The starting design is a nanobody that lies against the helices of a coiled-coil protein from Legionella spiritensis, using its three CDR loops and part of its framework.

The target sequence is: MGMGDIDELKDQQNEWDQVINKTEKLKEETLKTMLRLRKEISSLSQLKKKFPESRKIDDRMIECDKLLEDSTEILNDINKKLPEFQKQKEALEPFIKKYSESTESQPDSLKP

The starting nanobody is: EVQLVESGGGLVQAGGSLRLSCVASGITLGLNLMAWYRQPPGNERDWVATINNRKTNYADSVKGRFTVSRDNAKNTLYLQMNSLEPEDTATYYCWDVLGNIWGQGTLVTVSS

A model of the two together, with the target as the first chain:
Amino acid sequence: MGMGDIDELKDQQNEWDQVINKTEKLKEETLKTMLRLRKEISSLSQLKKKFPESRKIDDRMIECDKLLEDSTEILNDINKKLPEFQKQKEALEPFIKKYSESTESQPDSLKP
Amino acid sequence: EVQLVESGGGLVQAGGSLRLSCVASGITLGLNLMAWYRQPPGNERDWVATINNRKTNYADSVKGRFTVSRDNAKNTLYLQMNSLEPEDTATYYCWDVLGNIWGQGTLVTVSS
């Protein structure tokens, strides 16, 4: 394994780390959004009891339901993809470990 | 940090057309679920349209006149507004629903 090979492996590891981090952040924000929407629907349901003829409340509830549906679809996609990304990153670890063990024994070939 | 910047607002006569843009900078979550809202003078904000990867949805008041599209390569969301009416006068905002980030808005004034 040459110098260019290990740089490529480290670049791939960084790319998977970035993809995983972005996907995990997207999952976190999606879950926060879903919780906020459910709380807003609950609040609107209580307001509807006080103002039963309000078209504004009805329209807001419909909009929240649509956003919740869209957010659920995104969460499902994330839950399918995230384990695949983690497996791709994990597949790199044995190669990186073997190279690191080799370079610890003979490190001069990698230093500038 | 994520920023959304709307542009394209202005003064237009009834029956006219206007195209709004929303440019996302620094966005790490992508344009997975985006929305357009508007706030008429002295009123609360109203939902206009939503777009995700599979579908768009429109408020009844704008169906057939407004079209949402996006260019993921430019991180830009668009709102094409045709057959404008004085009741469309509002500040228009784009919203990254999952990131809960709002733009600062662009003013559209439709004169009779």

Numbering runs sequentially along each chain and follows no antibody scheme. The structures and outcomes here all come from a prediction model, and none has been checked at the bench.

In CDR3, the binder's L98 sits against the target's L26, T30, T33 and I74, while V97 rests on L67. From CDR2, R54 lies along the target's E73 and K55 forms a salt bridge with D70, which L33 of CDR1 also touches. The framework residues Y37 and W47 meet the target's E63, with Y37 making a hydrogen bond.

The first mutant, N57R in CDR2, scores far above the starting design. The asparagine only grazes the target's K66, whereas the arginine lies along K66 and D70 and forms salt bridges with E69 and D70. A long, positive side chain seems well matched to these neighbouring carboxylates. Elsewhere, the binder's L31 gains contact with the target's L26, and V97 and N100 engage its R36. This mutant becomes the running best.

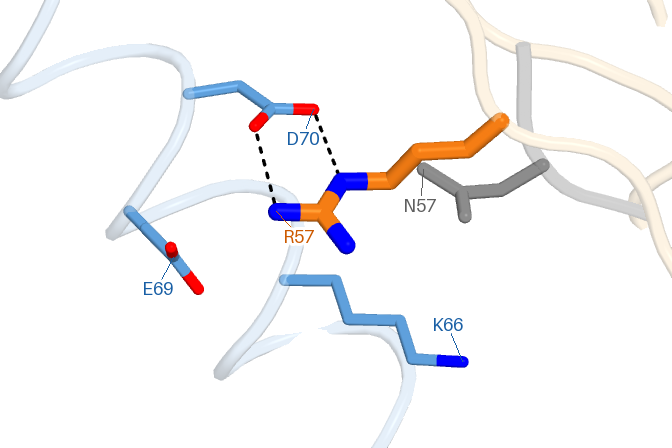
N57R beside the target's K66, E69 and D70, with the old side chain in gray, the new one in orange and target residues in blue. Each close-up shows one of several predicted models, with close polar atoms joined by dashes; a bond that most other predictions lack is treated as absent in the text.

With N32D/R54H, predicted binding is improved. Position 32 in CDR1 stays peripheral, just brushing the target's I74. In the running best, R54 bridges to the target's D77 but also comes close to its K80. Histidine keeps the E73 contact and hydrogen-bonds to D77 without that meeting of like charges, which may be the benefit, though the two mutations are not separated. The binder's L31 also settles against D77 and I78. Both mutations are carried forward.

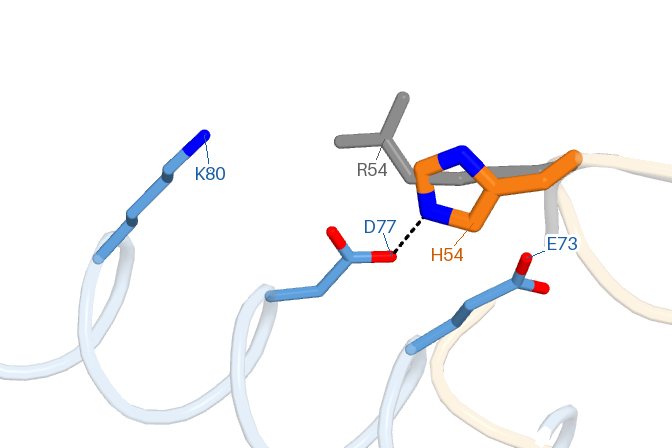
R54H with the target's E73, D77 and K80.

G30R/L33F, both in CDR1, ranks far worse, and the model cannot place this mutant reliably. Beforehand, G30 skims the target's I74 and L33 rests on D70. Both replacements add bulk and may crowd the loop, but without a trustworthy complex that is a guess. Neither is kept.

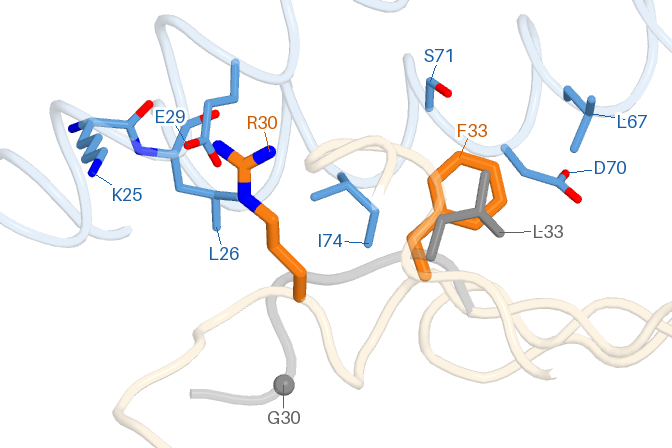
L33F and G30R laid onto the earlier design's pose, with target residues including L26, D70 and I74.

K55R/G99R is predicted to strengthen binding. At 55, arginine retains the lysine's salt bridges to the target's D70 and E73 and gives up the one to E69. In CDR3, G99 hardly reaches the target's E29, while R99 lies against it and pairs with its charge. That new contact is a plausible source of the gain, although the change at 55 may contribute. The pair joins the running best.

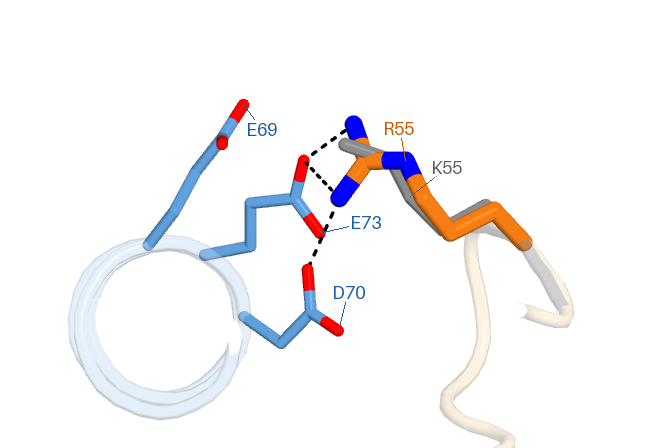
K55R with the target's E69, D70 and E73.

Predicted binding is sharply reduced by L31Y/L33P/L98R, which leaves no dependable model of the complex. L31 had lightly touched the target around L26 and I78, L33 had rested on D70 and S71, and L98 had sat among L26, T30, S71 and I74. A charge in that partly hydrophobic site could be costly, as could a proline constraining CDR1, but the effects cannot be disentangled. All three leucines stay.

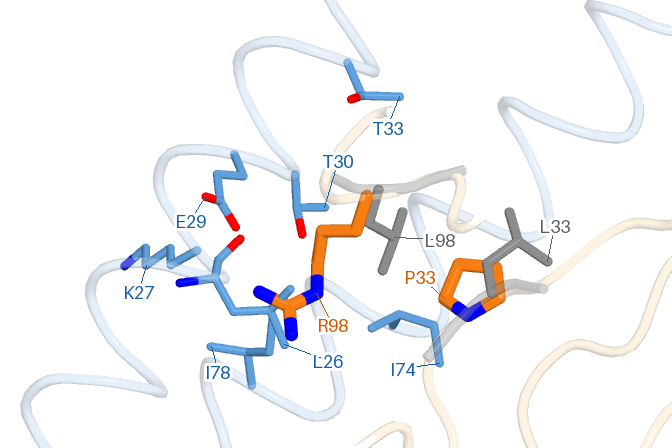
L98R and L33P laid onto the earlier design's pose, with target residues including L26, T30, T33 and I74.

L31R/R55Q scores far below the running best. Neither new side chain holds a stable contact, so the salt bridges from 55 to the target's D70 and E73 disappear, along with the light contacts of L31. The nanobody shifts: its Y37 leaves E63, and its E44 and D46 pair with the target's R60 and K56. Losing a positive anchor could explain the movement, though L31R may share the blame. The mutant is dropped.

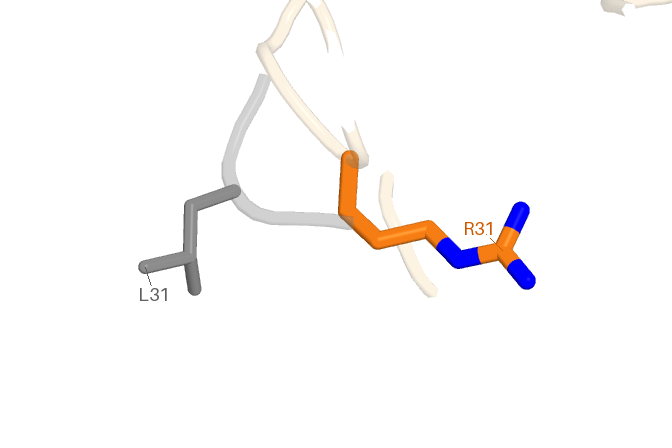
L31R, with the old binder laid onto the new pose and no target residue near enough to draw.

The mutant G30D/T50S/V97L is predicted to weaken binding greatly. Position 30 has no settled contact before or after, and serine at 50 in CDR2 loses the threonine's faint touch on the target's L67. L97 still meets L67 and adds a backbone hydrogen bond to R36 alongside the one to T33. However, the binder's W95 comes away from L67 and L98 from S71, so the larger residue may disturb its neighbours. The running best stands.

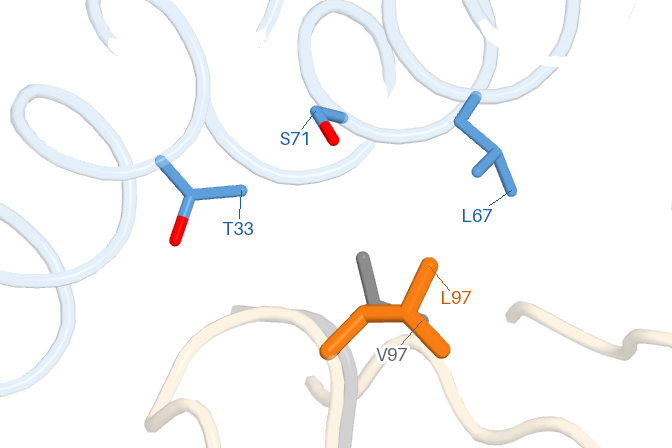
V97L with the target's T33, L67 and S71.

T28D/D32F leaves predicted binding essentially unchanged. D28 forms a salt bridge with the target's K22 where threonine had no regular partner, and F32 lies against L26 and I74 where aspartate merely brushed I74. Both look chemically sensible, yet they bring no net gain, and the binder's R99 loses some contact with E29. The mutant is not adopted.

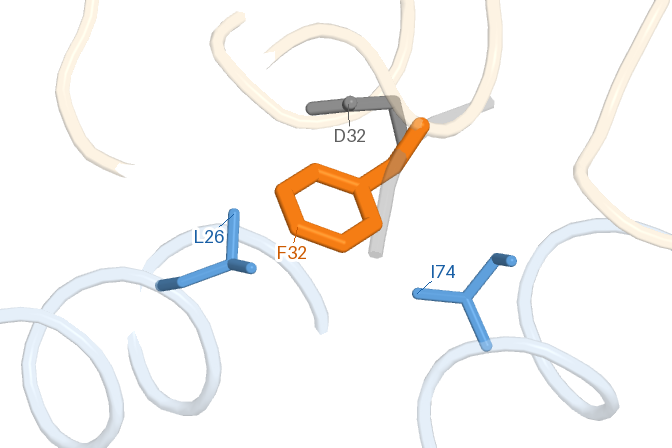
D32F with the target's L26 and I74.

T28D/G30D/D32F ranks better than the running best. Neither aspartate makes a persistent target contact, and F32 only grazes the target's I74, as D32 did, so the contacts do not explain the result. Comparison with the previous mutant points to G30D in this combination, perhaps through the shape of CDR1. All three mutations are carried forward.

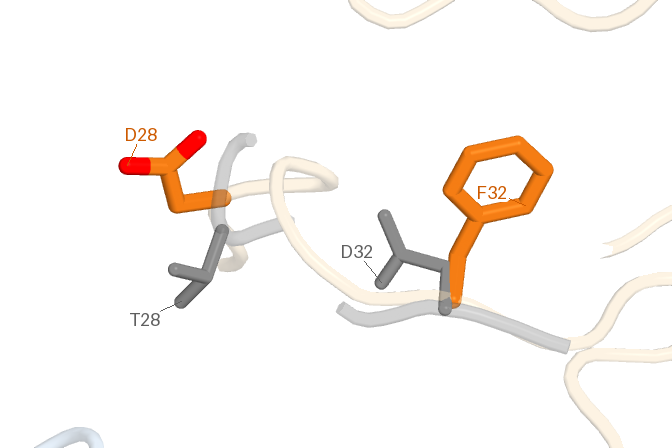
D32F and T28D, with no target residue near enough to draw.

L31D/R57N is predicted to diminish binding. By now L31 lies against the target's D77, I78 and K81. Aspartate pairs with K81, but it loses I78 and puts a negative charge beside D77. Returning 57 to asparagine removes the salt bridges to E69 and D70, undoing a mutation that helped on its own, so the cost of L31D itself is uncertain. Neither change is retained.

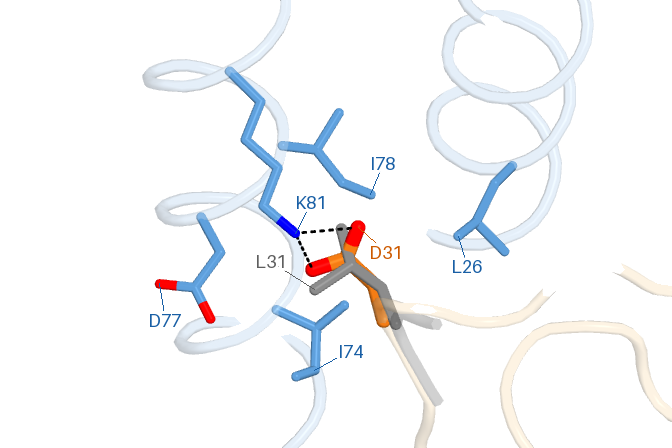
L31D with target residues including D77, I78 and K81.

For R55G/V97T, predicted binding is much reduced. Glycine has no side chain to reach the target's D70 and E73. Threonine, though shaped like valine, is more polar; it loses the L67 contact, and its backbone hydrogen-bonds to R36 in place of T33. The binder's L31 and L33 also give up contacts. Removing either the charge or the hydrophobic contact could account for the fall, and the mutant is discarded.

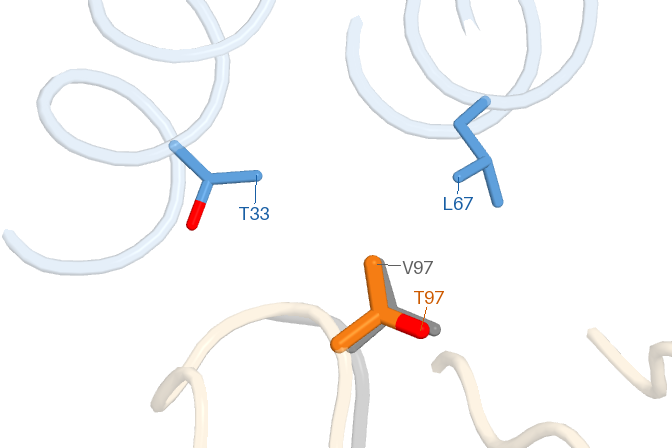
V97T with the target's T33 and L67.

T50L/R99S ranks far below the running best. Leucine at 50 presses against the target's K66, L67 and D70, where threonine only skimmed the last two, and serine at 99 loses hold of E29 altogether. The added contact may amount to crowding, or it may simply fail to make up for the loss at 99. T50 and R99 remain.

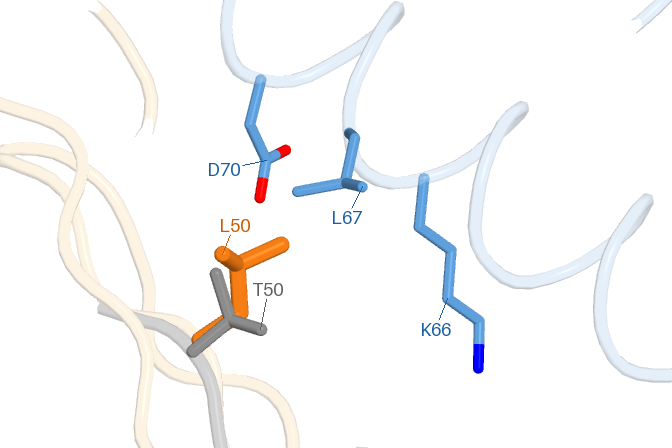
T50L with the target's K66, L67 and D70.

Two tyrosines, L33Y/L98Y, are predicted to weaken binding substantially. Y33 keeps the target's D70 and exchanges S71 for L67 and I74. Y98 hydrogen-bonds to T30 and lies along L26, E29 and T33, but leaves S71 and I74. Meanwhile the binder's L31 lifts off D77, I78 and K81. The rings may be too large to let the loops sit as before, and the leucines are kept.

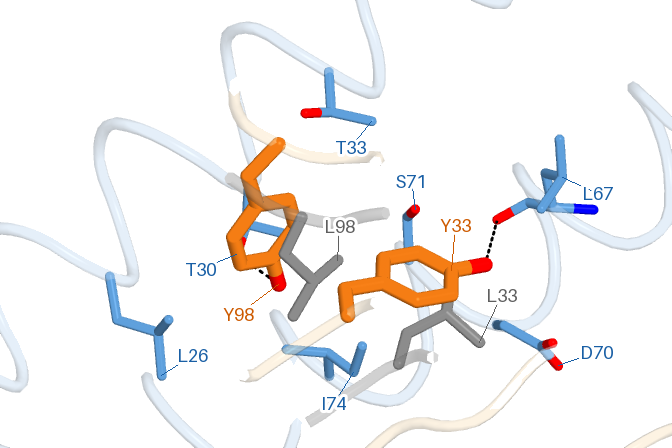
L98Y and L33Y with target residues including L26, T30, D70 and I74.

R99W ranks about level with the running best. Tryptophan gives up the salt bridge to the target's E29 and instead spreads across K25, L26 and E29. Broad surface contact appears able to stand in for the charge pair, so this position does not strictly need a positive residue. With nothing gained, arginine stays.

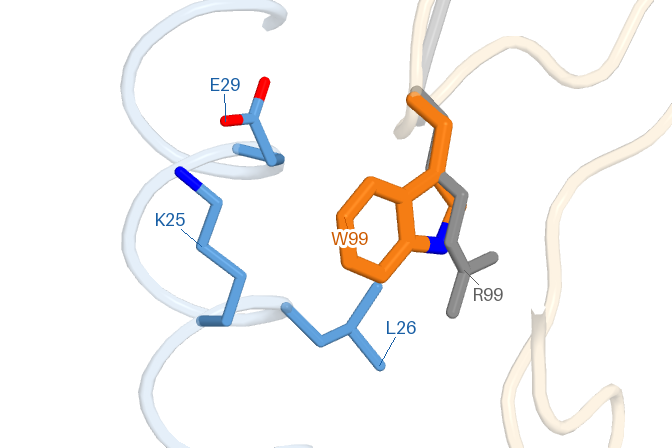
R99W with the target's K25, L26 and E29.

The single mutation L98T scores below the running best. Threonine preserves the backbone hydrogen bond to the target's T33, still touches L26 and T30, and picks up E29, but it no longer reaches S71 or I74. This suggests that leucine's value lies in spanning both helices with a nonpolar side chain. L98 is retained.

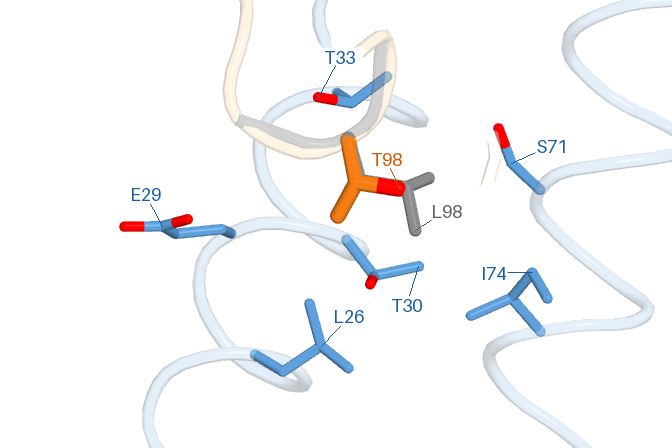
L98T with target residues including L26, T30, S71 and I74.

F32I/R99V ranks worse. Isoleucine grazes the target's I74 much as phenylalanine does. Valine still touches E29 but offers neither arginine's salt bridge nor tryptophan's breadth, which may explain the decline, though an effect of F32I cannot be excluded. The binder's R57 also lies less closely against D70. The running best is unaltered.

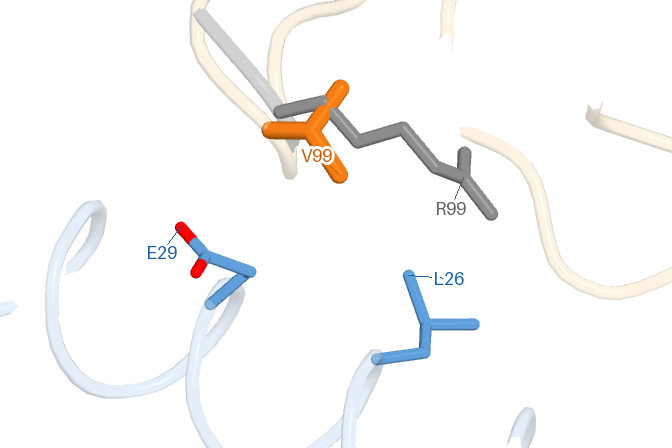
R99V with the target's L26 and E29.

T50V/R57G is predicted to diminish binding markedly. Valine keeps only a faint contact with the target's L67, while glycine forfeits everything R57 did at K66, E69 and D70. The binder's N52 also loses its hydrogen bond to the D70 backbone. Given the other results at 57, the missing arginine is the likelier cause, even though its removal relieves a like-charge approach to K66. The mutant is set aside.

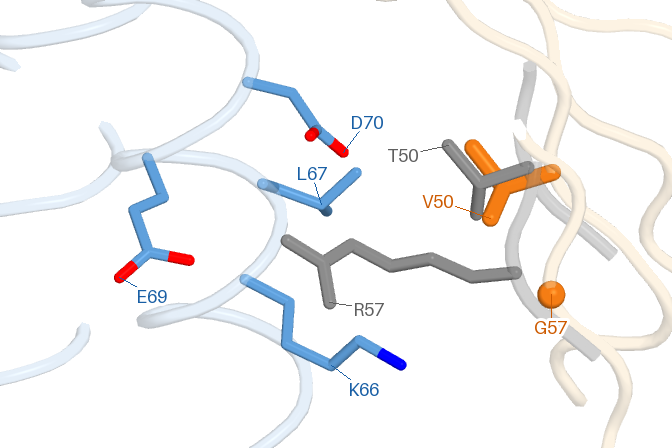
R57G and T50V with the target's K66, L67, E69 and D70.

With H54R/R55K, which restores two starting residues, predicted binding is reduced. R54 forms a salt bridge with the target's D77 but lacks histidine's contact with E73, and K55 bridges to D70 and E73 as arginine does. The binder's N52 again loses its bond to the D70 backbone, and L33 leaves S71. Fit therefore seems to matter in CDR2 as well as charge. H54 and R55 stay.

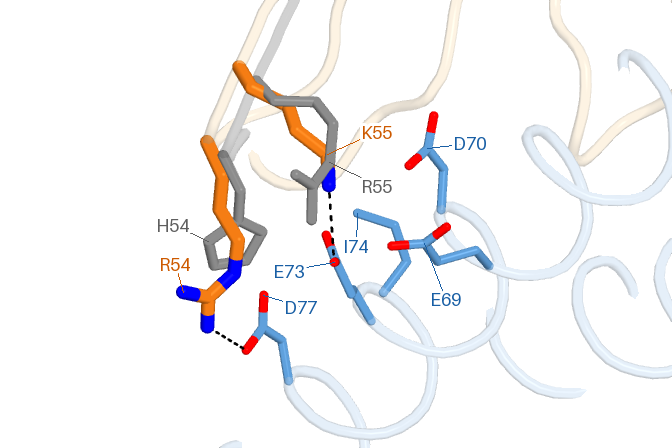
R55K and H54R with target residues including D70, E73 and D77.

The best design overall is thus the one reached with T28D/G30D/D32F. Relative to the start it carries T28D/G30D/N32F/R54H/K55R/N57R/G99R, ranks far better, and has a confidently predicted interface.

Its sequence is: EVQLVESGGGLVQAGGSLRLSCVASGIDLDLFLMAWYRQPPGNERDWVATINNHRTRYADSVKGRFTVSRDNAKNTLYLQMNSLEPEDTATYYCWDVLRNIWGQGTLVTVSS

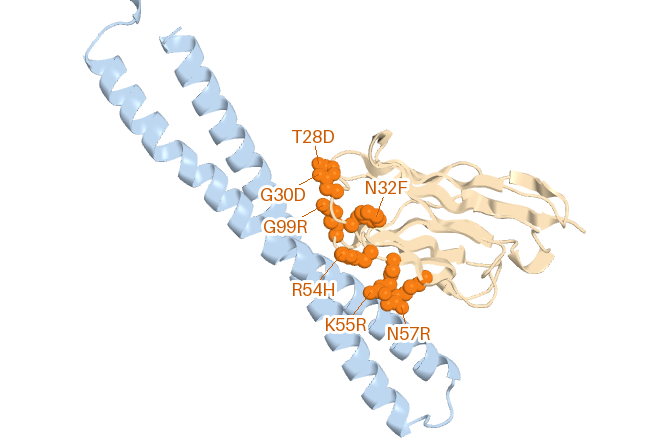
The final complex, with the target in pale blue, the binder in pale orange and side chains that differ from the start as orange spheres.

Against this target, the predictions favor long, positive side chains facing the acidic run of E69, D70 and E73. The binder's R57 has the clearest support, with R55 beside it, and every mutant that removes either charge ranks worse, albeit always alongside another mutation. Histidine is favored at 54, near the target's D77 and K80, while 99 suits either arginine to pair with E29 or tryptophan to cover the surrounding surface.

The predictions also favor medium-sized aliphatic residues: L98 spanning the target's L26 and I74, V97 on L67, L33 on D70 and S71, and L31 against I78. Y37 and W47 meet E63 in both the starting and final designs but are never mutated, and D28, D30 and F32 help as a set for reasons the contacts do not reveal. The changes to avoid are shortening L98 and, on the evidence of combined mutants, replacing these leucines with aromatic or charged residues, altering T50 or V97, or putting a small side chain at 99. An added contact or salt bridge is not enough when the surrounding residues lose their fit.